# Mutating a minibinder against dihydroneopterin aldolase

The target is dihydroneopterin aldolase from Polyangia.

Target sequence: MNRPRGDVVYCNQLALDIEIGFHEVERGVKQTVHVDLELTTDFGRGPASDDFTGLVDYYVIANHLAAHVEGRRYALIEALAVDLAREITKLHPETIVRVRIVKQPLDMPRVRSVAVECVRSAADFAAEAG

Starting binder sequence: GLGALPVNLLNYDAQAEQVGDLDPEEREAAEKLAELFRKFKFISAVLSTSGTGKLYLFYRARKVSPEEMEKVKEAFEELVRVAEQ

Computed backbone of the complex, before any changes:
């Protein structure tokens, strides 16, 4: 069984330009949010030839998420976080993924930023596949 | 078909290419190319579909020997040959 051993791949401060928010001032305008990813996995014994076999590659994950959100609109950063987690568990069903999103809200002048964080595994989405 | 894919997809220093739209034939060709890339342990690759229906192949490779490069070229040429028959 390929269960995570607590080895971690981080992808920090991934900038995504997306249309997000409920309010009319936010419609049609992309905002930059920042995403921190933490993927708990198992590096195993390490690759014999310093290659990608069996490893989580943060490069392809970051690009996949950026491509995935292109043209999509979200009302809630919670929905975005779960959607990104879902995409990652499709790519790496053996991992546990933590997604943290930071947004600078346009309608809260006393608040510099808000953030949400979710933790998911492929099992959390299994009903959707089937 | 696959013969229409950009030649720069063979550049193992390259990171991202839009390879087509969600035309079923182009999608099938892109899936086969991504599958071919993933057979090589020195290549990391994912095929991504955007919310606007654009199709991207993201990949990178470590520095490869001339022998490894030749194996990739041979596999790609075989993929193109089969797709064009």
């Amino acid at each position: 069984m390929n269960r995570p051993r607590g080895d971690v791949v981080y992808c920090n401060q991934l900038a995504l330009d997306i249309e997000i928010g409920f309010h009319e001032v936010e419609r049609g305008v992309k905002q930059t949010v920042h995403v921190d990813l933490e993927l708990t996995t198992d590096f195993g014994r390490g690759p014999a030839s310093d290659d990608f076999t069996g490893l989580v590659d943060y490069y392809v994950i970051a690009n996949h998420l950026a491509a995935h959100v292109e043209g999509r609109r979200y009302a809630l950063i919670e929905a975005l976080a779960v959607d990104l987690a879902r995409e990652i568990t499709k790519l790496h069903p053996e991992t546990i993924v933590r997604v943290r999103i930071v947004k600078q809200p346009l309608d809260m002048p006393r608040v510099r930023s808000v953030a949400v964080e979710c933790v998911r595994s492929a099992a959390d989405f299994a009903a959707e596949a089937g | 078909g696959l013969g229409a894919l950009p030649v720069n997809l063979l550049n193992y220093d390259a990171q991202a290419e839009q390879v087509g739209d969600l035309d079923p034939e182009e999608r099938e060709a892109a899936e086969k190319l991504a599958e071919l890339f993933r057979k090589f342990k020195f290549i990391s690759a994912v095929l991504s579909t955007s919310g606007t229906g654009k199709l991207y192949l993201f990949y990178r490779a470590r520095k490869v020997s001339p022998e490894e490069m030749e194996k990739v070229k041979e596999a790609f040429e075989e993929l193109v040959r089969v797709a064009e028959q």

Every structure and every verdict on binding here comes from computation, not from experiment.

## p.Phe58Tyr

With p.Phe58Tyr, predicted binding is essentially unchanged. Phe58, on the binder's second strand, rests against Asn63, His64 and Ala67 of a target helix, and the more polar tyrosine keeps only Asn63. Binder Val46 picks up target His64, perhaps compensating, while binder Thr52 loses its backbone hydrogen bond to target Glu70. The starting sequence remains the template, the best design so far and the one on which the next mutations are made.

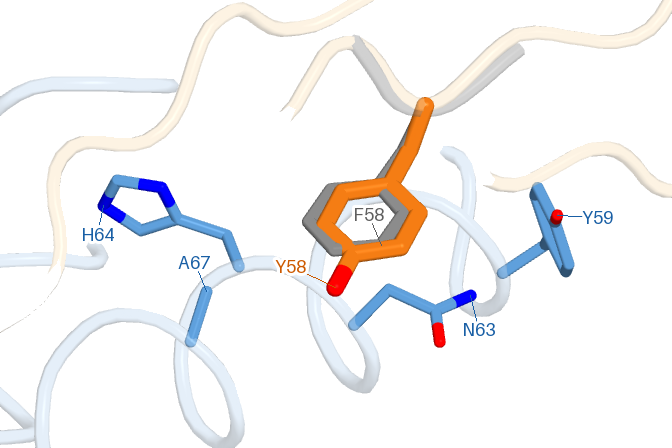
The p.Phe58Tyr site, with the old side chain in gray, the new one in orange, and target Tyr59, Asn63, His64 and Ala67 in blue. Only one of the repeated predictions is pictured each time, with dashes for its possible hydrogen bonds; some don't hold up in repeat predictions, and the text doesn't count them.

## p.Leu47Ser + p.Lys54His

The design carrying p.Leu47Ser + p.Lys54His comes out far behind in the prediction. In the template, Leu47 on the first strand only grazes target His64, and Lys54 on the second lies at the fringe of target Glu70. The mutant cannot be placed reliably on the target. Losing a hydrophobic strand residue or a positive charge near the glutamate could each matter, but the pair does not separate them.

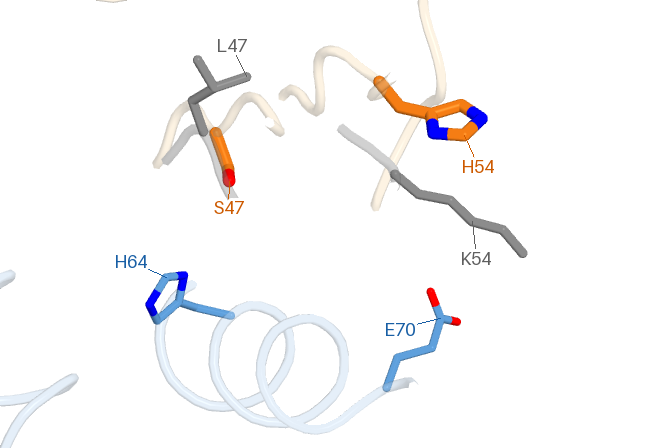
The p.Leu47Ser + p.Lys54His variant laid onto the template's pose, beside target His64 and Glu70.

## p.Leu22Asp + p.Tyr59Val

Predicted affinity holds about steady with p.Leu22Asp + p.Tyr59Val, so the template stays. Binder loop position 22 makes no lasting target contact with either side chain. The binder's Tyr59, on the second strand, only brushes the target's own Tyr59, and valine does the same. Elsewhere, binder Ala14 gains contact with that target tyrosine as binder Phe58 loses target His64.

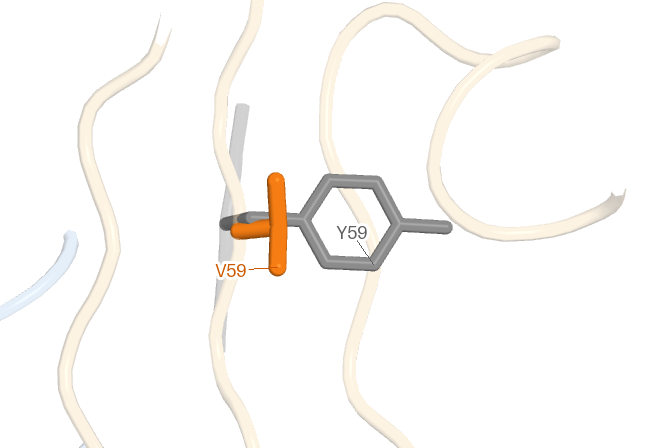
The binder's p.Tyr59Val site, with no target residue near enough to draw.

## p.Gln15Asp + p.Lys54Asn

Combining p.Gln15Asp + p.Lys54Asn sharply reduces predicted binding. Gln15, in the binder's first helix, lies against target Tyr59 and shares a hydrogen bond with it that involves the backbone. The mutant has no dependable pose from which to read new contacts. Both mutations make the binder more negative, which may suit a site bearing target Asp57 and Glu70 poorly.

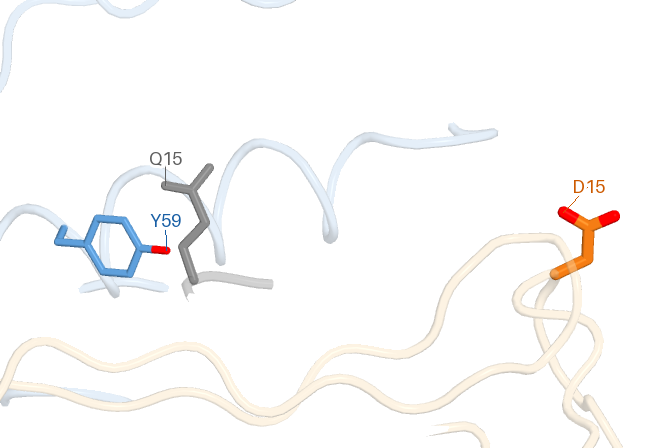
The p.Gln15Asp mutation near target Tyr59, with the variant superimposed on the template's pose.

## p.Ala45Leu + p.Arg60Gly

The p.Ala45Leu + p.Arg60Gly design is inferior by the score. Arg60, on the binder's second strand, forms a salt bridge with target Asp57 and lies against target Phe52 and Tyr59, whereas glycine hardly reaches target Asp57 and Val60. On the first strand, Ala45 skims target Val60, and leucine finds no stable partner. The binder shifts, its Lys41 letting go of target Asp51 and Phe52, and its Ser44 of Phe52. Removing the arginine seems the likelier cause, though this design does not isolate it.

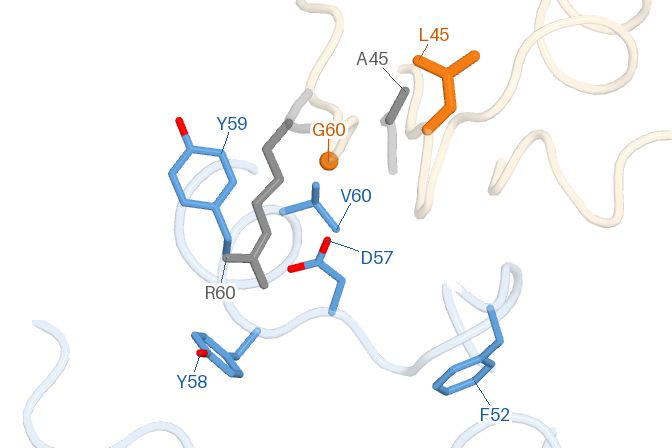
The p.Ala45Leu + p.Arg60Gly sites with target Phe52, Asp57, Tyr58, Tyr59 and Val60.

## p.Arg60Leu

On its own, p.Arg60Leu makes predicted affinity decrease steeply, and no convincing bound arrangement remains. Leucine could in principle touch the rings of target Phe52 and Tyr59, but it is shorter than arginine and cannot pair with target Asp57. I infer that hydrophobic bulk alone is not enough here.

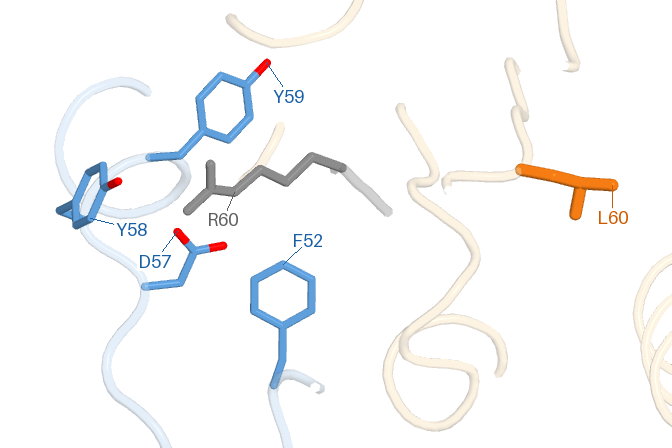
The p.Arg60Leu variant placed on the template's pose, among target Phe52, Asp57, Tyr58 and Tyr59.

## p.Gln15Ile + p.Ser48Tyr

With p.Gln15Ile + p.Ser48Tyr, the binder is predicted to bind much more weakly. Ser48, on its first strand, sits against target His64 and hydrogen bonds to it, so a tyrosine ring may simply be too large. Isoleucine meanwhile replaces the glutamine that meets target Tyr59. The mutant's placement is uncertain, and either mutation could be responsible.

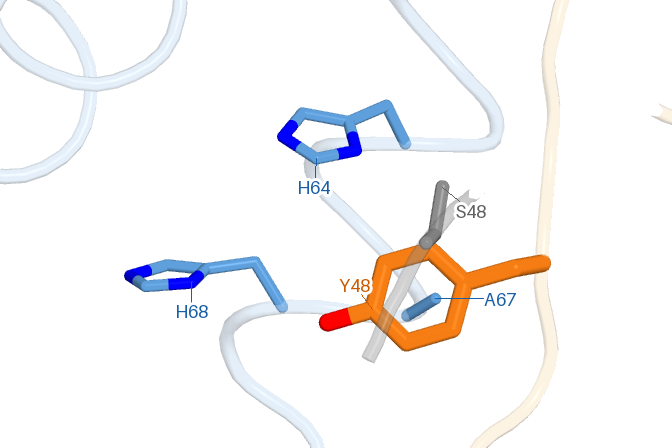
The p.Ser48Tyr mutation overlaid on the template's pose, with target His64, Ala67 and His68.

## p.Phe42Ile + p.Lys54Phe

The pair p.Phe42Ile + p.Lys54Phe is far inferior by the score and yields no trustworthy pose. Phe42, in a binder loop, has only glancing contact with target Asp51 and Phe52, as binder Lys54 has with target Glu70, so the contacts hardly explain so large a drop. Histidine, asparagine and phenylalanine at position 54 all accompany large losses, which casts suspicion on removing the lysine, but each comes with a second mutation.

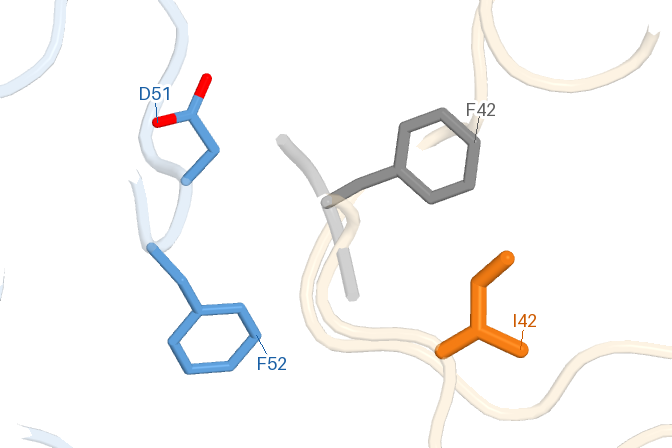
The p.Phe42Ile mutation laid onto the template's pose, next to target Asp51 and Phe52.

## p.Arg38Lys + p.Thr52Ser

Predicted binding is improved by p.Arg38Lys + p.Thr52Ser, and this design becomes the template. Position 38, in the binder's second helix, has no steady partner on the target before or after. In the loop between the strands, Ser52 keeps the backbone hydrogen bond that threonine makes to target Glu70, and neighbouring Gly51 gains one to the backbone of target His68, while binder Phe58 loses target His64. Dropping threonine's methyl group may let the loop settle more closely, but neither mutation is tested alone.

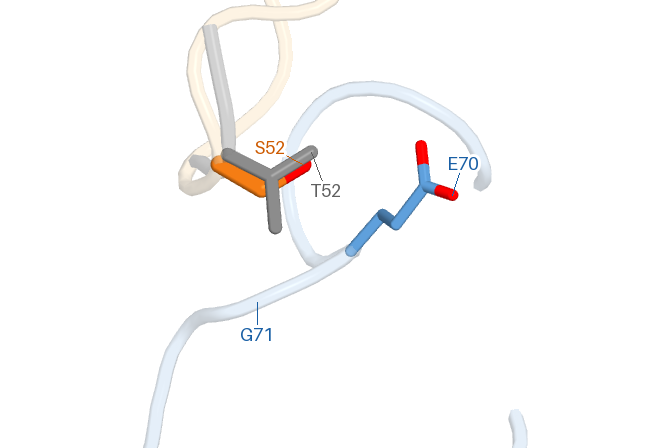
The p.Thr52Ser site beside target Glu70 and Gly71.

## p.Thr49Val

On the new template, p.Thr49Val comes out about level in the prediction and is not retained. Thr49, on the binder's first strand, just reaches target His68 and Arg72, while valine, similar in shape but without the hydroxyl, has no persistent contact. Target Glu70 gains a hydrogen bond from binder Ser50 and contact with binder Tyr56, and binder Arg62 loses its hydrogen bond to the backbone of target Asp50. These small exchanges appear to cancel.

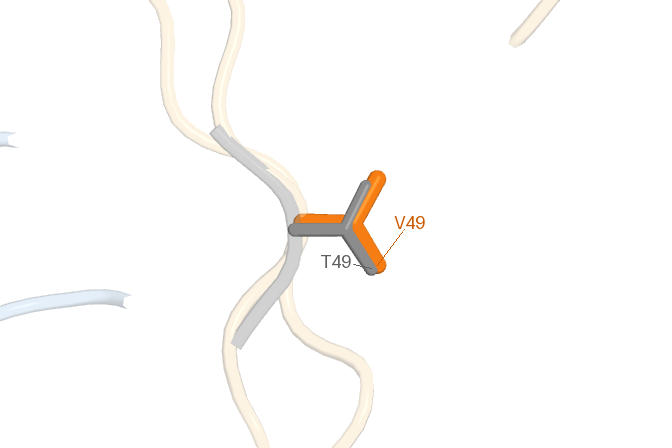
The p.Thr49Val site, with no target residue within drawing distance.

## p.Tyr56Gln + p.Arg60Lys

Predicted affinity decreases with p.Tyr56Gln + p.Arg60Lys, both on the binder's second strand. Tyr56 covers target Ala67 and hydrogen bonds to target Glu70, whereas glutamine scarcely meets Ala67. Lys60 still lies against target Phe52 and Tyr59 but lacks the salt bridge to Asp57, suggesting that a positive charge does not replace arginine's reach and geometry.

New hydrogen bonds link binder Thr49 to target Arg72, and binder Ser50 and Ser52 to target Glu70. Against that, the backbone bonds from binder Lys41 to target Phe52 and from binder Gly51 to target His68 disappear, as does the packing of binder Ser48 against target His64. The loss cannot be assigned to one mutation.

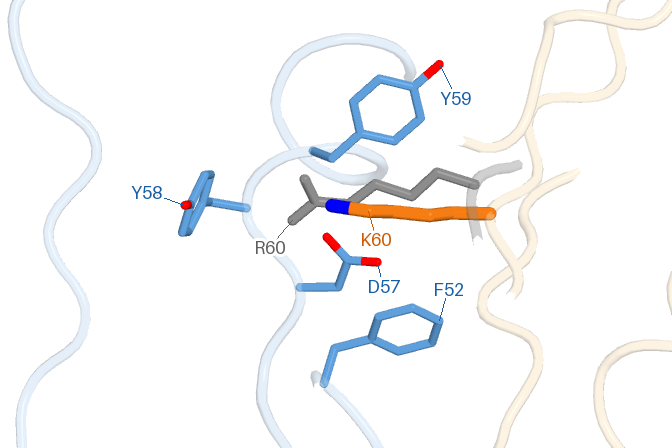
The p.Arg60Lys site with target Phe52, Asp57, Tyr58 and Tyr59.

## p.Phe42Ile + p.Arg60Ile

The p.Phe42Ile + p.Arg60Ile design falls far behind the template in the prediction, with no well-defined position on the target. Like leucine, isoleucine at binder position 60 cannot form the salt bridge to target Asp57. However, p.Phe42Ile, at the edge of target Asp51 and Phe52, also features in an earlier large loss and may contribute.

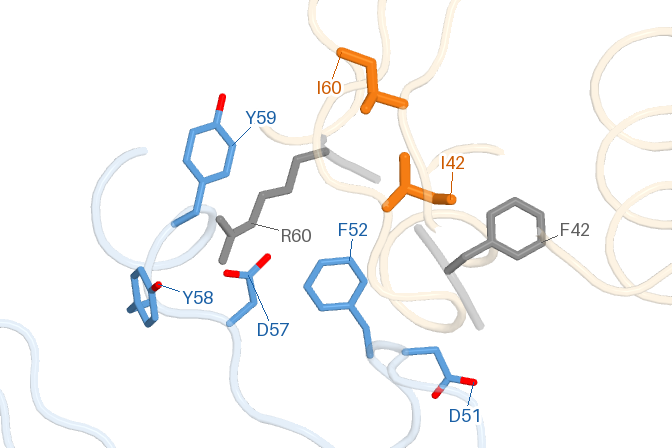
The p.Phe42Ile + p.Arg60Ile variant set onto the template's pose, with target Asp51, Phe52, Asp57, Tyr58 and Tyr59.

## p.Asp21Lys

The charge reversal p.Asp21Lys leaves predicted binding effectively unchanged. Neither side chain at this position in the binder's first helix holds a contact with the target. Binder Arg62 again loses its hydrogen bond to the backbone of target Asp50 without evident cost, so that bond looks dispensable.

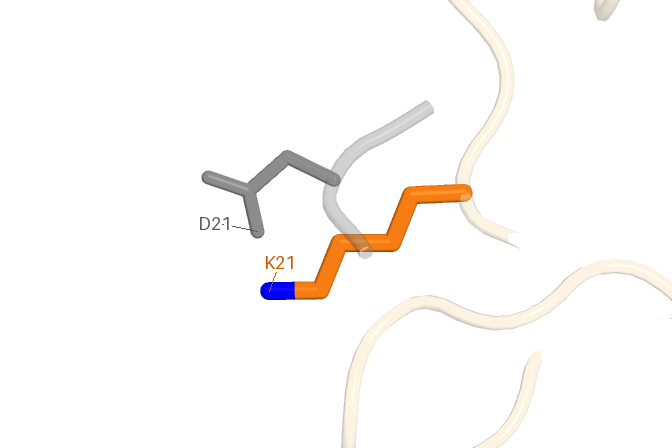
The p.Asp21Lys site, with the old binder laid onto the new pose and no target residue close enough to show.

## p.Lys71Glu

The charge reversal p.Lys71Glu greatly reduces predicted binding. Lys71, in the binder's third helix, has no regular contact with the target, yet the mutant cannot be positioned with confidence. The contacts do not explain this. An effect on the binder's own fold or overall charge is possible, but that is conjecture.

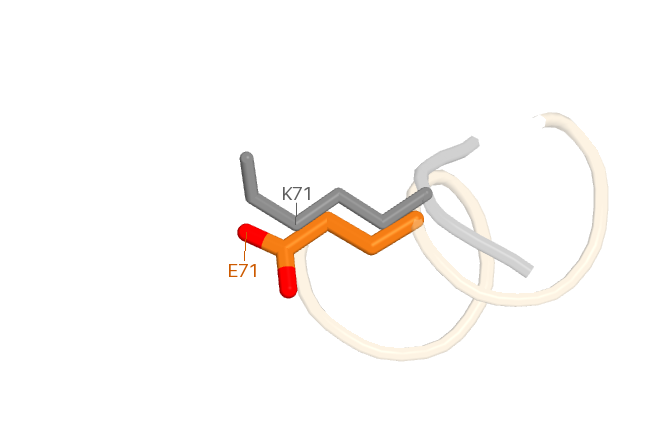
The p.Lys71Glu variant on the template's pose, with no target residue in drawing range.

## p.Tyr12Val

The p.Tyr12Val design is roughly tied with the template by the score. Position 12, in the binder's first helix, does not consistently engage the target as either tyrosine or valine, so the aromatic ring appears unnecessary for the modelled interface.

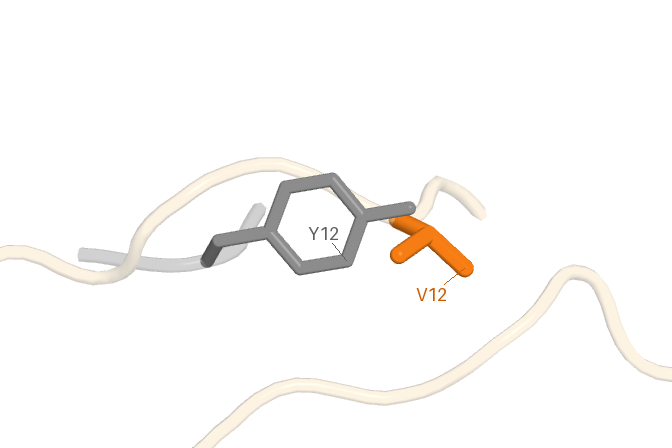
The p.Tyr12Val site, with the old binder superimposed on the new pose and no target residue near enough to include.

## p.Asp13Glu

With p.Asp13Glu, predicted affinity stays about where it is. The mutation lengthens a side chain in the binder's first helix by one methylene and keeps its charge, and neither acid makes a sustained contact with the target.

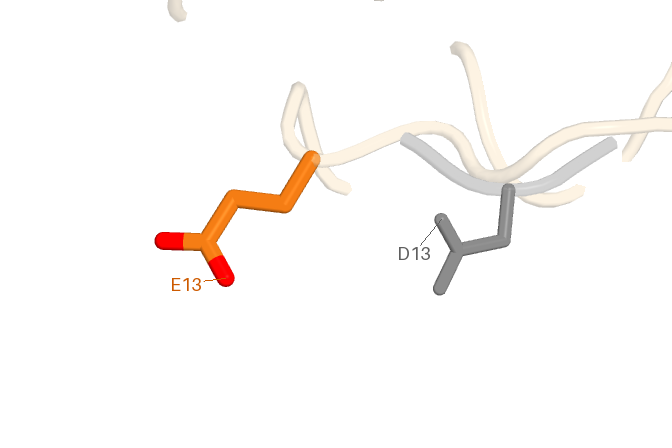
The p.Asp13Glu site, with the old binder overlaid on the new pose and no target residue close enough to draw.

## p.Asp13Ile

At the same position, p.Asp13Ile leaves predicted binding much the same. Unlike aspartate, isoleucine brushes target Tyr59, apparently too lightly to matter. Position 13 thus accepts both acidic and hydrophobic side chains, and the template still carries only p.Arg38Lys + p.Thr52Ser.

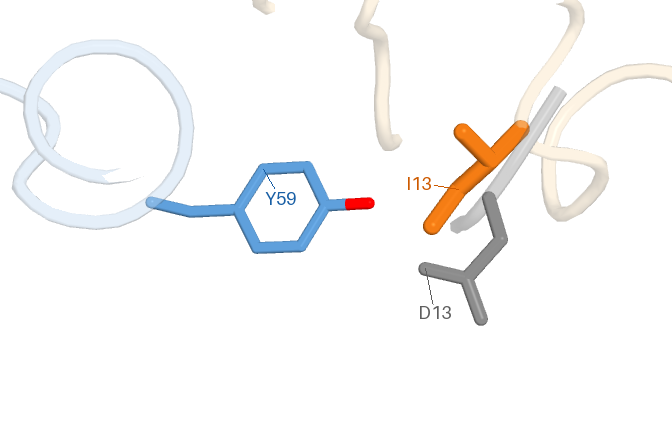
The p.Asp13Ile site beside target Tyr59.

## p.Ser44Leu + p.Val46Gln

The p.Ser44Leu + p.Val46Gln design is predicted to bind more weakly. On the binder's first strand, Ser44 touches target Phe52 and Asp57 and hydrogen bonds to the aspartate, while leucine lies against target Asp57 and Val60 with no hydroxyl to offer. Binder Val46 meets target Val60 and His64, and glutamine keeps only Val60.

Binder Pro6 gains contact with target His64, Lys90 and Leu91, but a salt bridge from binder Lys54 to target Glu70 is lost, along with the hydrogen bonds from binder Lys41 and Arg62 to the target backbone. Each mutation plausibly mismatches its surroundings, putting a hydrocarbon beside a carboxylate and an amide against a valine, though their shares are unknown.

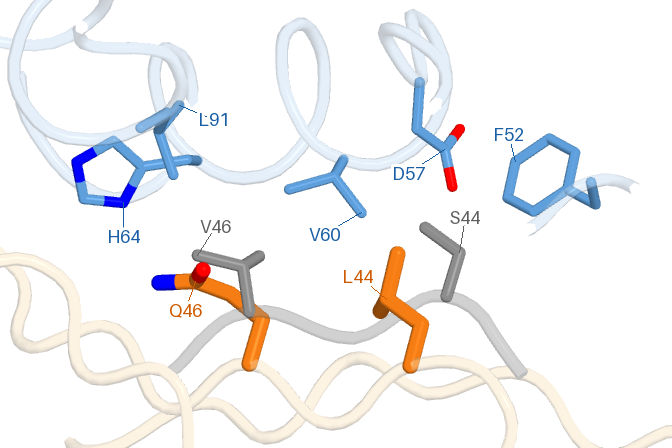
The p.Ser44Leu + p.Val46Gln sites with target Phe52, Asp57, Val60, His64 and Leu91.

## p.Glu35Ser

The p.Glu35Ser design comes out ahead in the prediction and becomes the template. Position 35, in the binder's second helix, makes no stable target contact with either side chain, but the pose shifts. Binder Pro6 now rests on target His64, Lys90 and Leu91. In exchange, target Phe52 loses its backbone bond with binder Lys41 and its contact with binder Ser44, and binder Ser50 no longer lies against target Glu70. The effect appears indirect: removing a negative charge may ease the approach to an acidic site, but the contacts do not show why the binder moves.

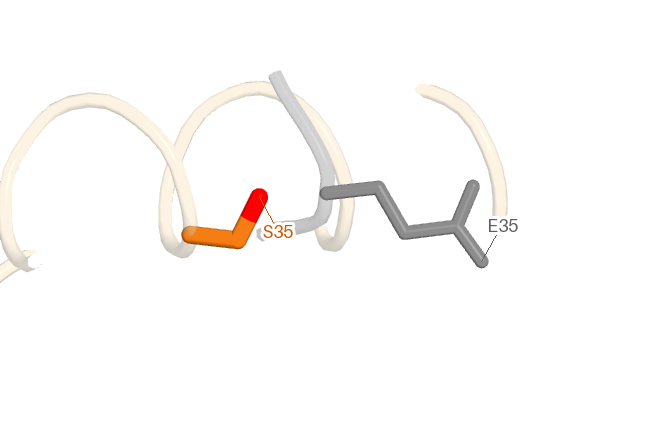
The p.Glu35Ser site, with the old binder laid onto the new pose and no target residue near enough to appear.

## The final design: p.Glu35Ser + p.Arg38Lys + p.Thr52Ser

The best design overall carries p.Glu35Ser + p.Arg38Lys + p.Thr52Ser. It is far superior to the starting binder by the score, and its interface is predicted with confidence.

Final binder sequence: GLGALPVNLLNYDAQAEQVGDLDPEEREAAEKLASLFKKFKFISAVLSTSGSGKLYLFYRARKVSPEEMEKVKEAFEELVRVAEQ

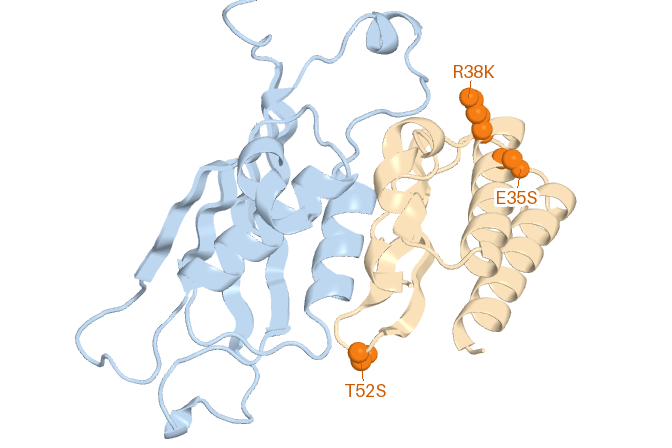
The whole final complex, with the target in pale blue, the binder in pale orange and the side chains that differ from the start as orange spheres.

## What the predictions favor against this target

The modelled interface rests mainly on the binder's two strands. At one end, the predictions favor arginine at binder position 60, pairing with target Asp57 and lying against target Tyr59. Every design that replaces it falls behind, although only leucine is tested alone. Small hydroxyl side chains appear to suit binder positions 44 and 48, where serines hydrogen bond to target Asp57 and His64 respectively. A compact hydrophobic residue fits at 46, against target Val60 and Leu91. Aromatic rings cover the target helix: binder Phe58 spans target Val60, Asn63, His64 and Ala67, with tyrosine tolerated in the starting design, and binder Tyr56 reaches target Ala67 and Glu70. The preferences at 44, 46, 48 and 56 are inferred from contacts and paired mutations.

Backbone hydrogen bonds secure the edges, from binder Ile43 to target Gly54 and from binder Gly51 to target His68 and Glu70. Binder Pro6 and Asn8 extend the interface around target Leu91, while binder Leu10 and Arg62 meet target Thr53 and Asp51 respectively.

The predictions favor keeping this core and varying its surroundings, where all the retained mutations lie. They disfavor replacing binder Arg60 or putting glutamate at 71 and, less certainly, enlarging the serines at 44 and 48, putting glutamine at 46 or 56, or replacing Gln15, Phe42, Leu47 or Lys54. Binder positions 12, 13, 21, 22, 49 and 59 accept the substitutions tried with little predicted effect.